The starting design is a 78-residue minibinder that sits against an SRPBCC family protein from Rhodobacterales. Every structure and binding effect described here is computed rather than measured.

Target sequence: MQIAKSIHVDAPVETVWRILAEEYADVGQWARAVQSSAPNPDAAPLTGASVGGRVCTASIGEVAETIREYDAANYQLAYEAHSKSMPFFVRGLHRRWKLNPLGGTTEVDLAFEADLMAPFGFLMGWMMRRQFETAINDTLADLKLYAETGKIHPDKAKALAA

Starting binder sequence: DDDDEEFDDDTEPEDLDELIRIIRHTFRRLARLYPSLADEIRADGKRFVREVPHLSEEEFFARMMAYLEDLGEKIRRQ

Modelled complex:
Amino acid sequence: MQIAKSIHVDAPVETVWRILAEEYADVGQWARAVQSSAPNPDAAPLTGASVGGRVCTASIGEVAETIREYDAANYQLAYEAHSKSMPFFVRGLHRRWKLNPLGGTTEVDLAFEADLMAPFGFLMGWMMRRQFETAINDTLADLKLYAETGKIHPDKAKALAA
Amino acid sequence: DDDDEEFDDDTEPEDLDELIRIIRHTFRRLARLYPSLADEIRADGKRFVREVPHLSEEEFFARMMAYLEDLGEKIRRQ
């Protein structure tokens, strides 16, 4: 299944790129879905990238994400997720980001792909799509708030303070 | 591929009859993929078909996810 979303962020493209890509391993500082995050030292960085991957703690458990595309000149970042906590029929999760400068602000494009084994895709795909869309929308809202204001969602701020 | 043309994994079933057809189709394919578990899988599919008219979407999703997790453990032991 594939999900594509676009949002407008009232911040310069370099601000959004810094948060998403240069500070890739710091996603736990602003995203509600990521309780904590750190660089993955076992992933070799691509040219231009500060890290090759990250390890995140989420509600489903530990998720390792590996960068597969890194293009700072064109503001493109892609990575795939791996977790022992994913259902056995989930074969892959992929995210691709593209940032488009708009005269001092940014259009953020996110393409998400979930590769489900065929018989389970028919049964579960439409409900899993809604789950993924909700998580994606929350992450985009958190990015927008953080990039525009430096603030984070109140539930995230409470969780970090605990 | 030909088995997949009847159903789209991105589209919500239009009604209960379509959902029941998807459940039956999926469980037949699962039984073929895992022959050592086939009798159990077929019985579980019949149970879901009987139960699904009485479940909300959220209840159906939760029960199916729990079922598939348990099935995944059994498959790993094969």
């Amino acid at each position: 299944m594939q999900i594509a979303k676009s949002i407008h962020v009232d911040a310069p493209v370099e601000t959004v790129w810094r948060i998403l890509a240069e500070e890739y391993a710091d996603v736990g500082q602003w995203a509600r879905a990521v309780q904590s995050s750190a660089p993955n030292p076992d992933a070799a960085p691509l040219t231009g990238a500060s890290v090759g991957g990250r390890v995140c703690t989420a509600s489903i458990g530990e998720v390792a994400e590996t960068i597969r595309e890194y293009d700072a000149a064109n503001y493109q970042l892609a990575y795939e997720a791996h977790s022992k906590s994913m259902p056995f029929f989930v074969r892959g999760l992929h995210r691709r980001w593209k940032l488009n400068p708009l005269g001092g602000t940014t259009e953020v494009d996110l393409a998400f792909e979930a590769d489900l084994m065929a018989p389970f895709g028919f049964l579960m795909g439409w409900m899993m799509r809604r789950q993924f869309e909700t998580a994606i929308n929350d992450t985009l809202a958190d990015l927008k708030l953080y990039a525009e204001t430096g603030k984070i969602h109140p539930d995230k701020a409470k969780a970090l303070a605990a | 591929d030909d088995d997949d043309e009847e159903f789209d994994d991105d589209t919500e079933p239009e009604d209960l009859d379509e959902l029941i057809r998807i459940i039956r189709h999926t469980f037949r394919r699962l039984a073929r993929l895992y022959p050592s578990l086939a009798d159990e899988i077929r019985a579980d599919g019949k149970r879901f078909v009987r139960e699904v008219p009485h479940l909300s979407e959220e209840e159906f999703f939760a029960r199916m996810m729990a079922y598939l997790e348990d099935l995944g453990e059994k498959i790993r032991r094969q």

The binder's first and third helices lie against a largely nonpolar helical stretch of the target, from Pro119 to Gln131. The third helix also reaches a target loop carrying Pro87, Phe88 and Phe89. The binder's acidic opening loop runs past the target's Phe122 and Trp126, and binder residues Asp10 and Glu57 form salt bridges with the target's Arg129 and Arg130. Each step makes one or two replacements in the baseline, the best design so far.

## Step 1: Glu69Asn

Glu69, on the binder's third helix, has no lasting contact with the target. Will the target be bound less tightly after Glu69Asn?

No, it is predicted to be bound about equally tightly, and the baseline stays. Asn69 only grazes the target's Pro87, so this position probably contributes little.

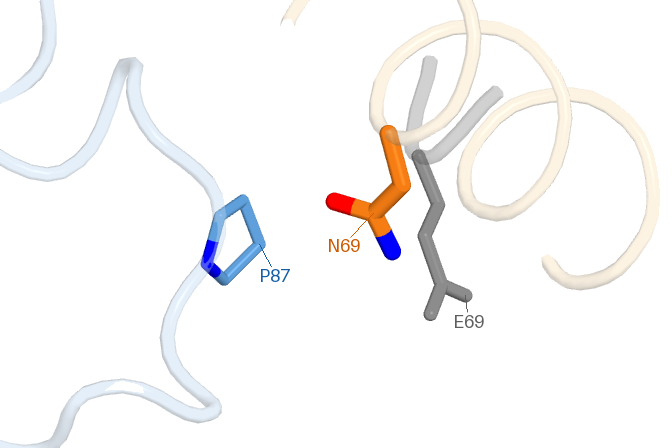
Glu69Asn is shown near the target's Pro87, with the old side chain gray, the new one orange and the target blue. In every panel, a dashed line is a polar contact in that particular model; a bond that most other predictions lack is treated as absent in the text.

## Step 2: Thr11His + Tyr34Asp

In the binder's loops, Thr11 brushes the target's Trp126, and Tyr34 its Phe88 and Met117. Does Thr11His + Tyr34Asp weaken or strengthen the association?

It does neither appreciably in the prediction, and the pair is dropped. His11 still brushes Trp126, while Asp34 has no stable contact. Binder Asp9 gains a hydrogen bond to the target's Met1 backbone but leaves Phe122, and binder Ile75 leaves Phe88. These shifts may offset one another.

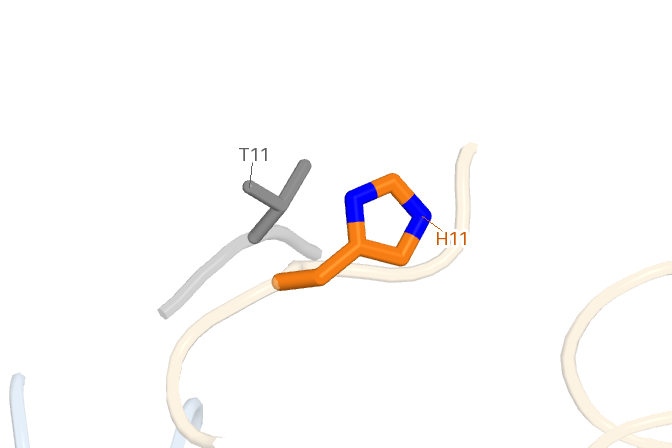
Thr11His is shown with no target residue near enough to draw.

## Step 3: Met64Tyr

Met64, on the binder's third helix, rests against the target's Leu123 and Met124. Does Met64Tyr enhance binding?

No, it reduces predicted binding, so methionine stays. The variant cannot be placed reliably, leaving its contacts unknown. A rigid ring with a polar tip may fit poorly where a flexible nonpolar chain sits.

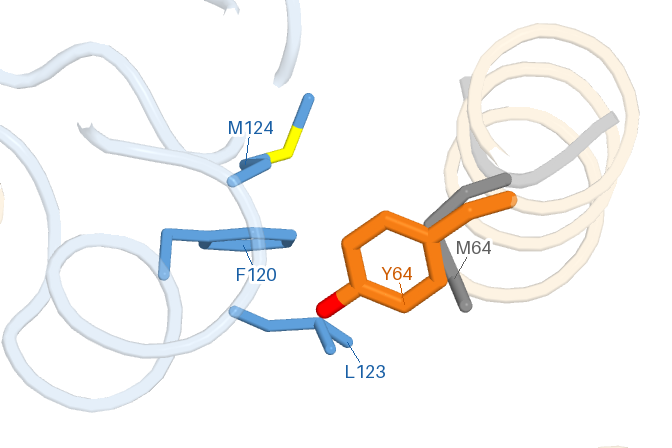
Met64Tyr is shown with the target's Phe120, Leu123 and Met124.

## Step 4: Leu68Phe

One turn along that helix, Leu68 lies among the target's Phe89, Phe120 and Met124. Does Leu68Phe outperform the baseline at binding?

Yes, it is predicted to do so by a wide margin, and it becomes the baseline. Phe68 keeps the same partners, and its larger ring probably fills the space between the target's aromatic side chains better. Elsewhere, binder Ile23 meets the target's Leu123, and binder Asp9 trades the target's Phe122 for packing and a hydrogen bond with Met1.

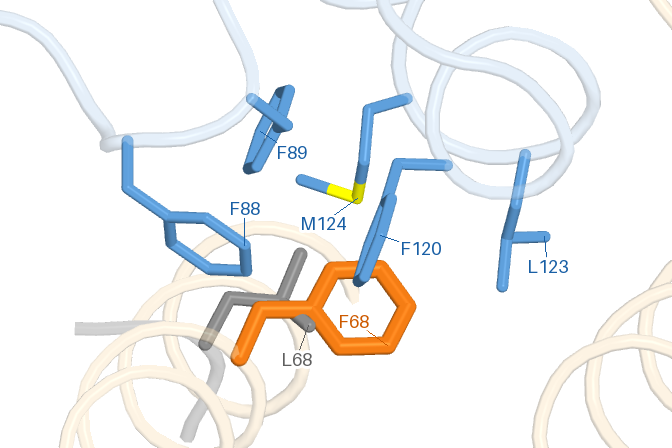
Leu68Phe is shown among the target's Phe88, Phe89, Phe120, Leu123 and Met124.

## Step 5: Thr11Leu

Thr11, in the binder's opening loop, only skims the target's Trp126. Is Thr11Leu a help, a hindrance or neither?

It is a large hindrance to predicted binding and is discarded. Leu11 also skims Trp126, so its own contact does not explain the result. Binder Asp9 and Ile23 lose their hold on the target's Met1 and Leu123, suggesting that leucine changes how the binder settles.

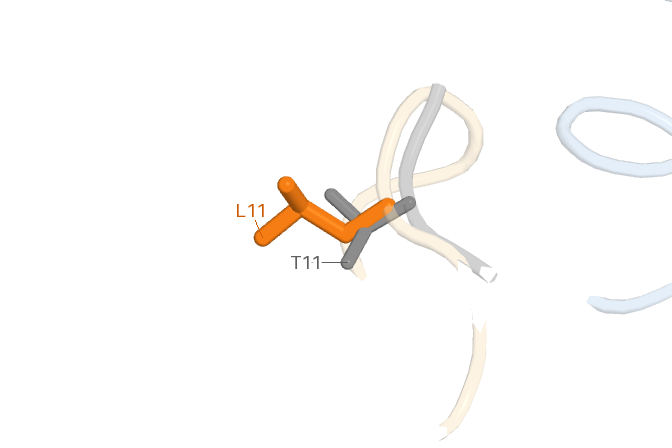
Thr11Leu is shown without target residues, none being close enough.

## Step 6: Leu30Tyr + Glu57Lys

Leu30, on the binder's first helix, covers the target's Pro119 and Phe120. Glu57, on the third, leans on the target's Trp126 and pairs with Arg130. Does Leu30Tyr + Glu57Lys bind more tightly or more loosely than the baseline?

Far more loosely, by prediction, and neither replacement is kept. No dependable arrangement emerges. Lysine may repel Arg130 and tyrosine may crowd its site, but their effects cannot be separated.

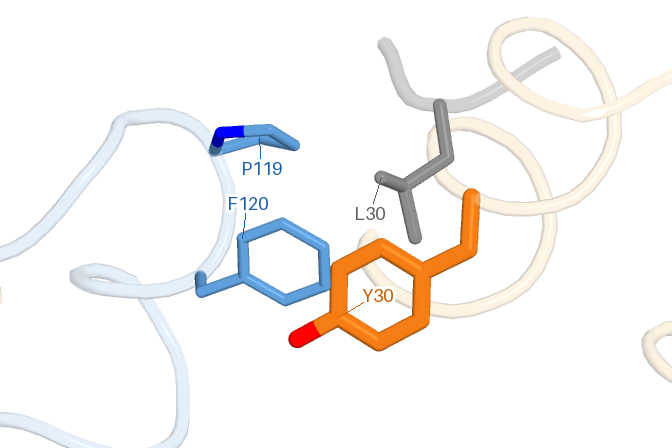
Leu30Tyr is shown beside the target's Pro119 and Phe120.

## Step 7: Asp10Met + Phe61Gln

Binder loop residue Asp10 touches the target's Met1, hydrogen-bonds to its Gln2 backbone and pairs with Arg129. Phe61, on the third helix, lies against the target's Met124, Met127, Met128 and Gln131. Will the target be bound less tightly after Asp10Met + Phe61Gln?

Yes, much less tightly in the prediction, so the baseline stands. Met10 meets the target's Met1, Gly121, Gly125 and Trp126 but forms neither polar link. Gln61 retains only Met127, and binder Glu57 slips off Trp126. Losing the polar links, the ring's nonpolar cover or both could be responsible.

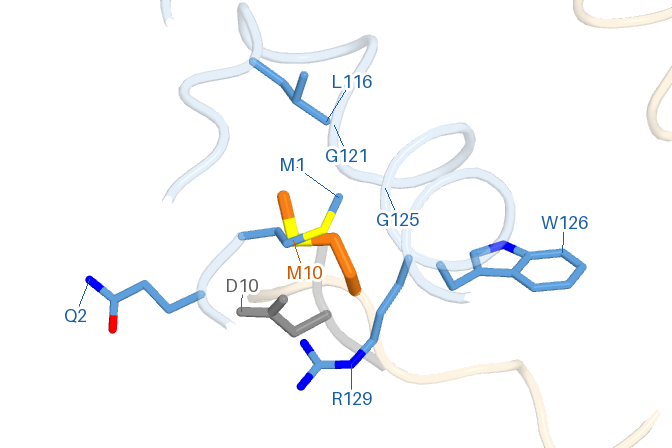
Asp10Met is shown with target residues including Met1, Gln2, Trp126 and Arg129.

## Step 8: Glu57Asp

Binder Glu57 touches the target's Trp126 and bridges to Arg130. Does Glu57Asp weaken or strengthen the association?

Neither: computed binding is about level, and glutamate stays. The shorter Asp57 keeps the salt bridge but gives up Trp126, suggesting that this particular contact with the ring is dispensable.

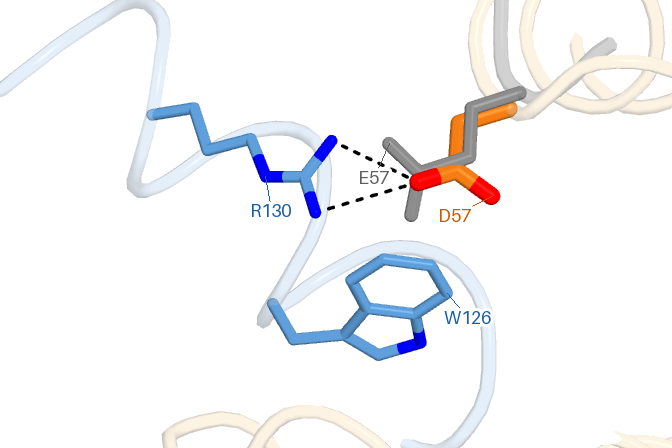
Glu57Asp is shown with the target's Trp126 and Arg130.

## Step 9: Leu30Ile + Met64Ile

Binder Leu30 sits on the target's Pro119 and Phe120, and binder Met64 on its Leu123 and Met124. Does Leu30Ile + Met64Ile enhance binding?

Yes, it enhances predicted binding, and both replacements join Phe68 in the baseline. Each isoleucine keeps its predecessor's partners, although binder Thr26 and Met65 lose the target's Pro119 and Phe89, respectively. Isoleucine branches near the backbone and may present a firmer nonpolar surface. The contacts alone do not explain the gain, and neither replacement can claim it individually.

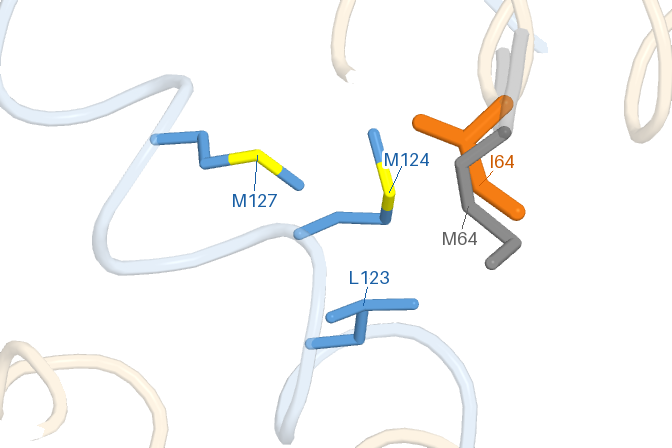
Met64Ile is shown against the target's Leu123, Met124 and Met127.

## Step 10: Glu58Asp

Glu58, on the binder's third helix, makes no persistent target contact. Is Glu58Asp a help, a hindrance or neither?

Neither, really, for predicted binding, and it is not adopted. Asp58 keeps the charge and likewise finds no partner, which probably explains why little changes.

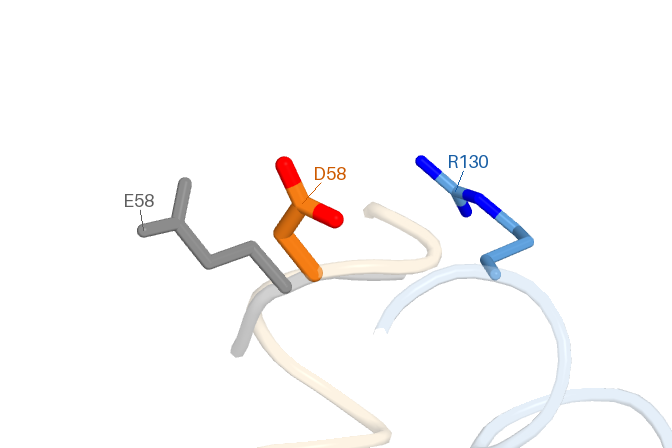
Glu58Asp is shown with the target's Arg130.

## Step 11: Leu71Phe

Leu71, further along the binder's third helix, just reaches the target's Phe120. Does Leu71Phe bind more tightly or more loosely than the baseline?

It is predicted to bind more loosely, so leucine remains. Phe71 does settle against the target's Phe88 and Phe120, so added contact is no guarantee of improvement. The ring may be awkward to accommodate one turn from binder Phe68.

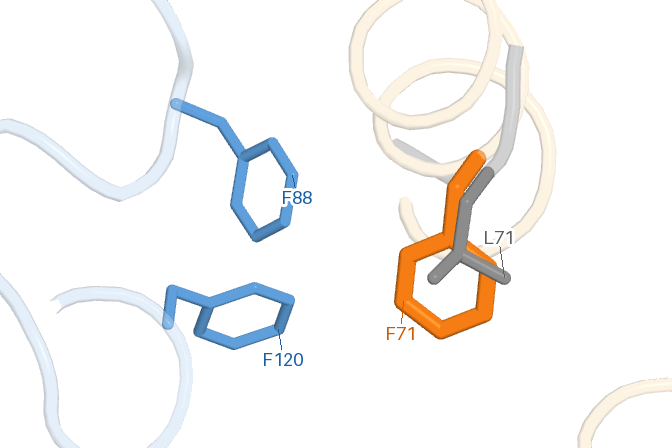
Leu71Phe is shown beside the target's Phe88 and Phe120.

## Step 12: Asp8Thr + Leu19Ala

Asp8, in the binder's opening loop, grazes the target's Gly121 and Phe122. Leu19, on the first helix, grazes the target's Leu123 and Trp126. Will the target be bound less tightly after Asp8Thr + Leu19Ala?

Yes, less tightly as modelled, and the pair is dropped. Thr8 keeps the light contacts, while Ala19 falls out of reach. Binder Glu57 and Phe68 gain packing with the target's Arg130 and Leu123, but binder Asp9 loses its backbone hydrogen bond with Trp126. That loss, or a gap left by alanine, may be the cause.

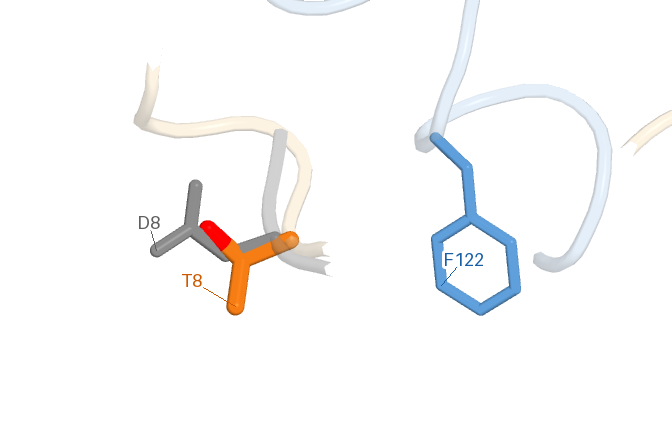
Asp8Thr is shown near the target's Phe122.

## Step 13: Arg29Glu

Arg29, on the binder's first helix, rests on the target's Pro119. Does Arg29Glu weaken or strengthen the association?

It is expected to do neither, and arginine stays. Glu29 still rests on Pro119, so the contact probably depends on the side chain's carbon stem more than its charge.

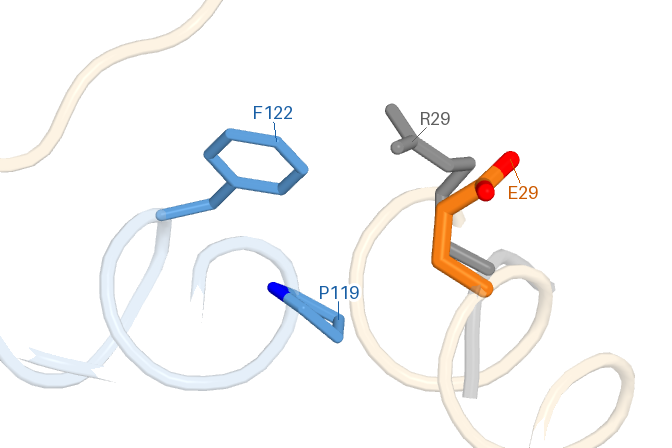
Arg29Glu is shown with the target's Pro119 and Phe122.

## Step 14: Thr26Ser + Ile30Met

On the binder's first helix, Thr26 meets the target's Leu123, and Ile30 its Pro119 and Phe120. Does Thr26Ser + Ile30Met enhance binding?

No, it reduces computed binding, and the baseline holds. Met30 keeps both partners, but Ser26 only brushes the target's Pro119, Phe122 and Leu123. Binder Phe68 gains Leu123, while binder Ile23 loses it and Leu33 leaves Pro119. The first helix seems to sit less snugly, through either replacement or both.

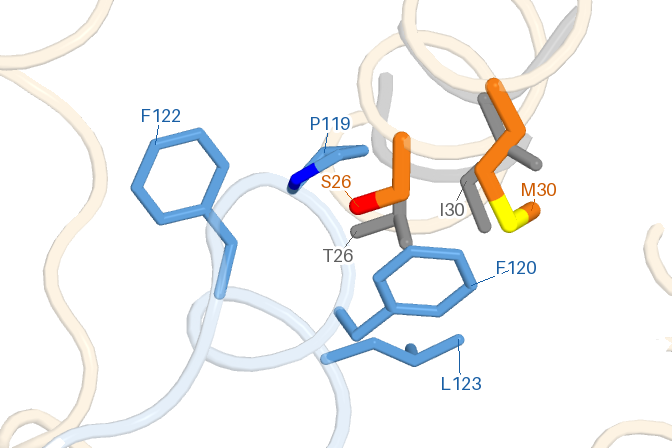
Thr26Ser + Ile30Met is shown with the target's Pro119, Phe120, Phe122 and Leu123.

## Step 15: Pro13Arg + Ile30Val

Binder loop residue Pro13 lies against the target's Trp126, and binder Ile30 against its Pro119 and Phe120. Is Pro13Arg + Ile30Val a help, a hindrance or neither?

It is a major hindrance in the prediction and is set aside. Val30 keeps its partners, but Arg13 finds none. Binder Leu19 and Ile22 now meet Trp126, and Thr26 hydrogen-bonds to the target's Leu123 backbone. However, binder Phe7 and Asp9 leave the target's Phe122 and Met1. Losing proline's rigidity may unsettle the loop, though valine could contribute too.

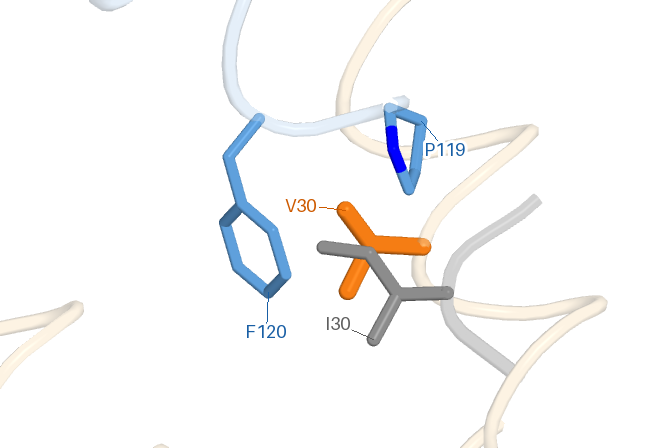
Ile30Val is shown beside the target's Pro119 and Phe120.

## Step 16: Glu18Asp + Arg29Glu

On the binder's first helix, Glu18 has no regular target partner, while Arg29 touches the target's Pro119. Does Glu18Asp + Arg29Glu outperform the baseline at binding?

No, they are predicted to perform alike, and the baseline is unchanged. Asp18 stays clear, and Glu29 only skims the target's Pro119 and Phe122, again suggesting that position 29 is tolerant.

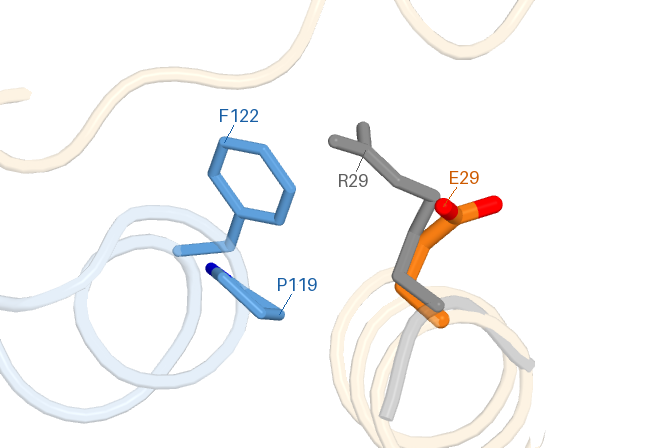
Arg29Glu is shown near the target's Pro119 and Phe122.

## Step 17: Thr26Met

Binder Thr26 sits against the target's Leu123. Does Thr26Met bind more tightly or more loosely than the baseline?

Much more loosely, by prediction, so threonine stays. Met26 reaches the target's Phe120 as well as Leu123, but binder Ile23 loses Leu123 and binder Asp9 loses the target's Met1. The longer side chain may wedge the surfaces out of alignment.

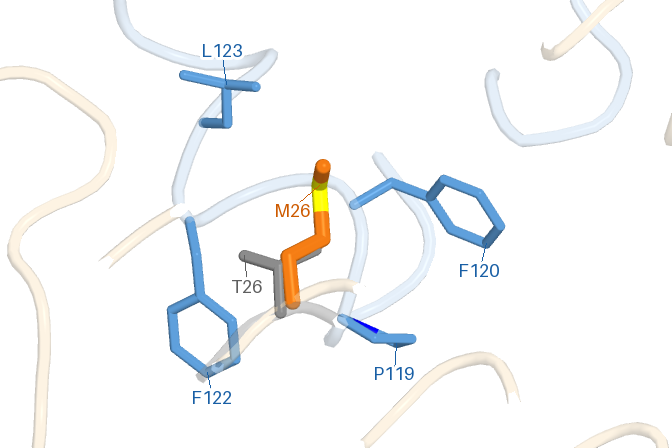
Thr26Met is shown with the target's Pro119, Phe120, Phe122 and Leu123.

## The resulting design

The best design is Leu30Ile + Met64Ile + Leu68Phe. It is predicted to bind far better than the starting design, and its interface is modelled with confidence.

Final binder sequence: DDDDEEFDDDTEPEDLDELIRIIRHTFRRIARLYPSLADEIRADGKRFVREVPHLSEEEFFARIMAYFEDLGEKIRRQ

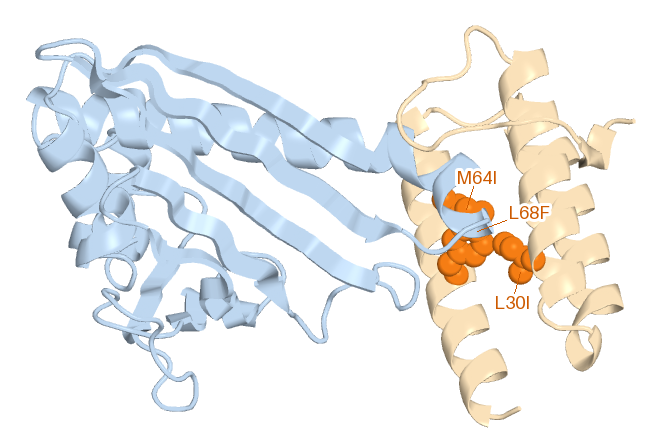
The final complex shows the target in pale blue and the binder in pale orange, with Leu30Ile, Met64Ile and Leu68Phe as orange spheres.

## What does this target want from a binder?

The predictions favor closely fitted nonpolar cover for the target's helical stretch. The clearest preference is an aromatic ring at binder position 68, among the target's Phe89, Phe120 and Met124. Isoleucines at binder positions 30 and 64 are favored as a pair. The best design also keeps compact Thr26 against the target's Leu123, and Phe61 across the target's methionines.

Around this core, the predictions favor preserving the binder's opening loop: Asp9 with its hydrogen bonds to the target backbone, Asp10 paired with the target's Arg129, and Pro13 on the target's Trp126. The evidence for Asp10, Pro13 and Phe61 comes only from paired replacements. Either acidic residue serves at binder position 57, opposite the target's Arg130, and positions 18, 29, 58 and 69 tolerate the replacements tried.

The predictions argue against tyrosine at binder position 64, phenylalanine at 71, methionine at 26 and leucine at 11. A larger side chain appears useful only where it fits without disturbing the rest of the interface.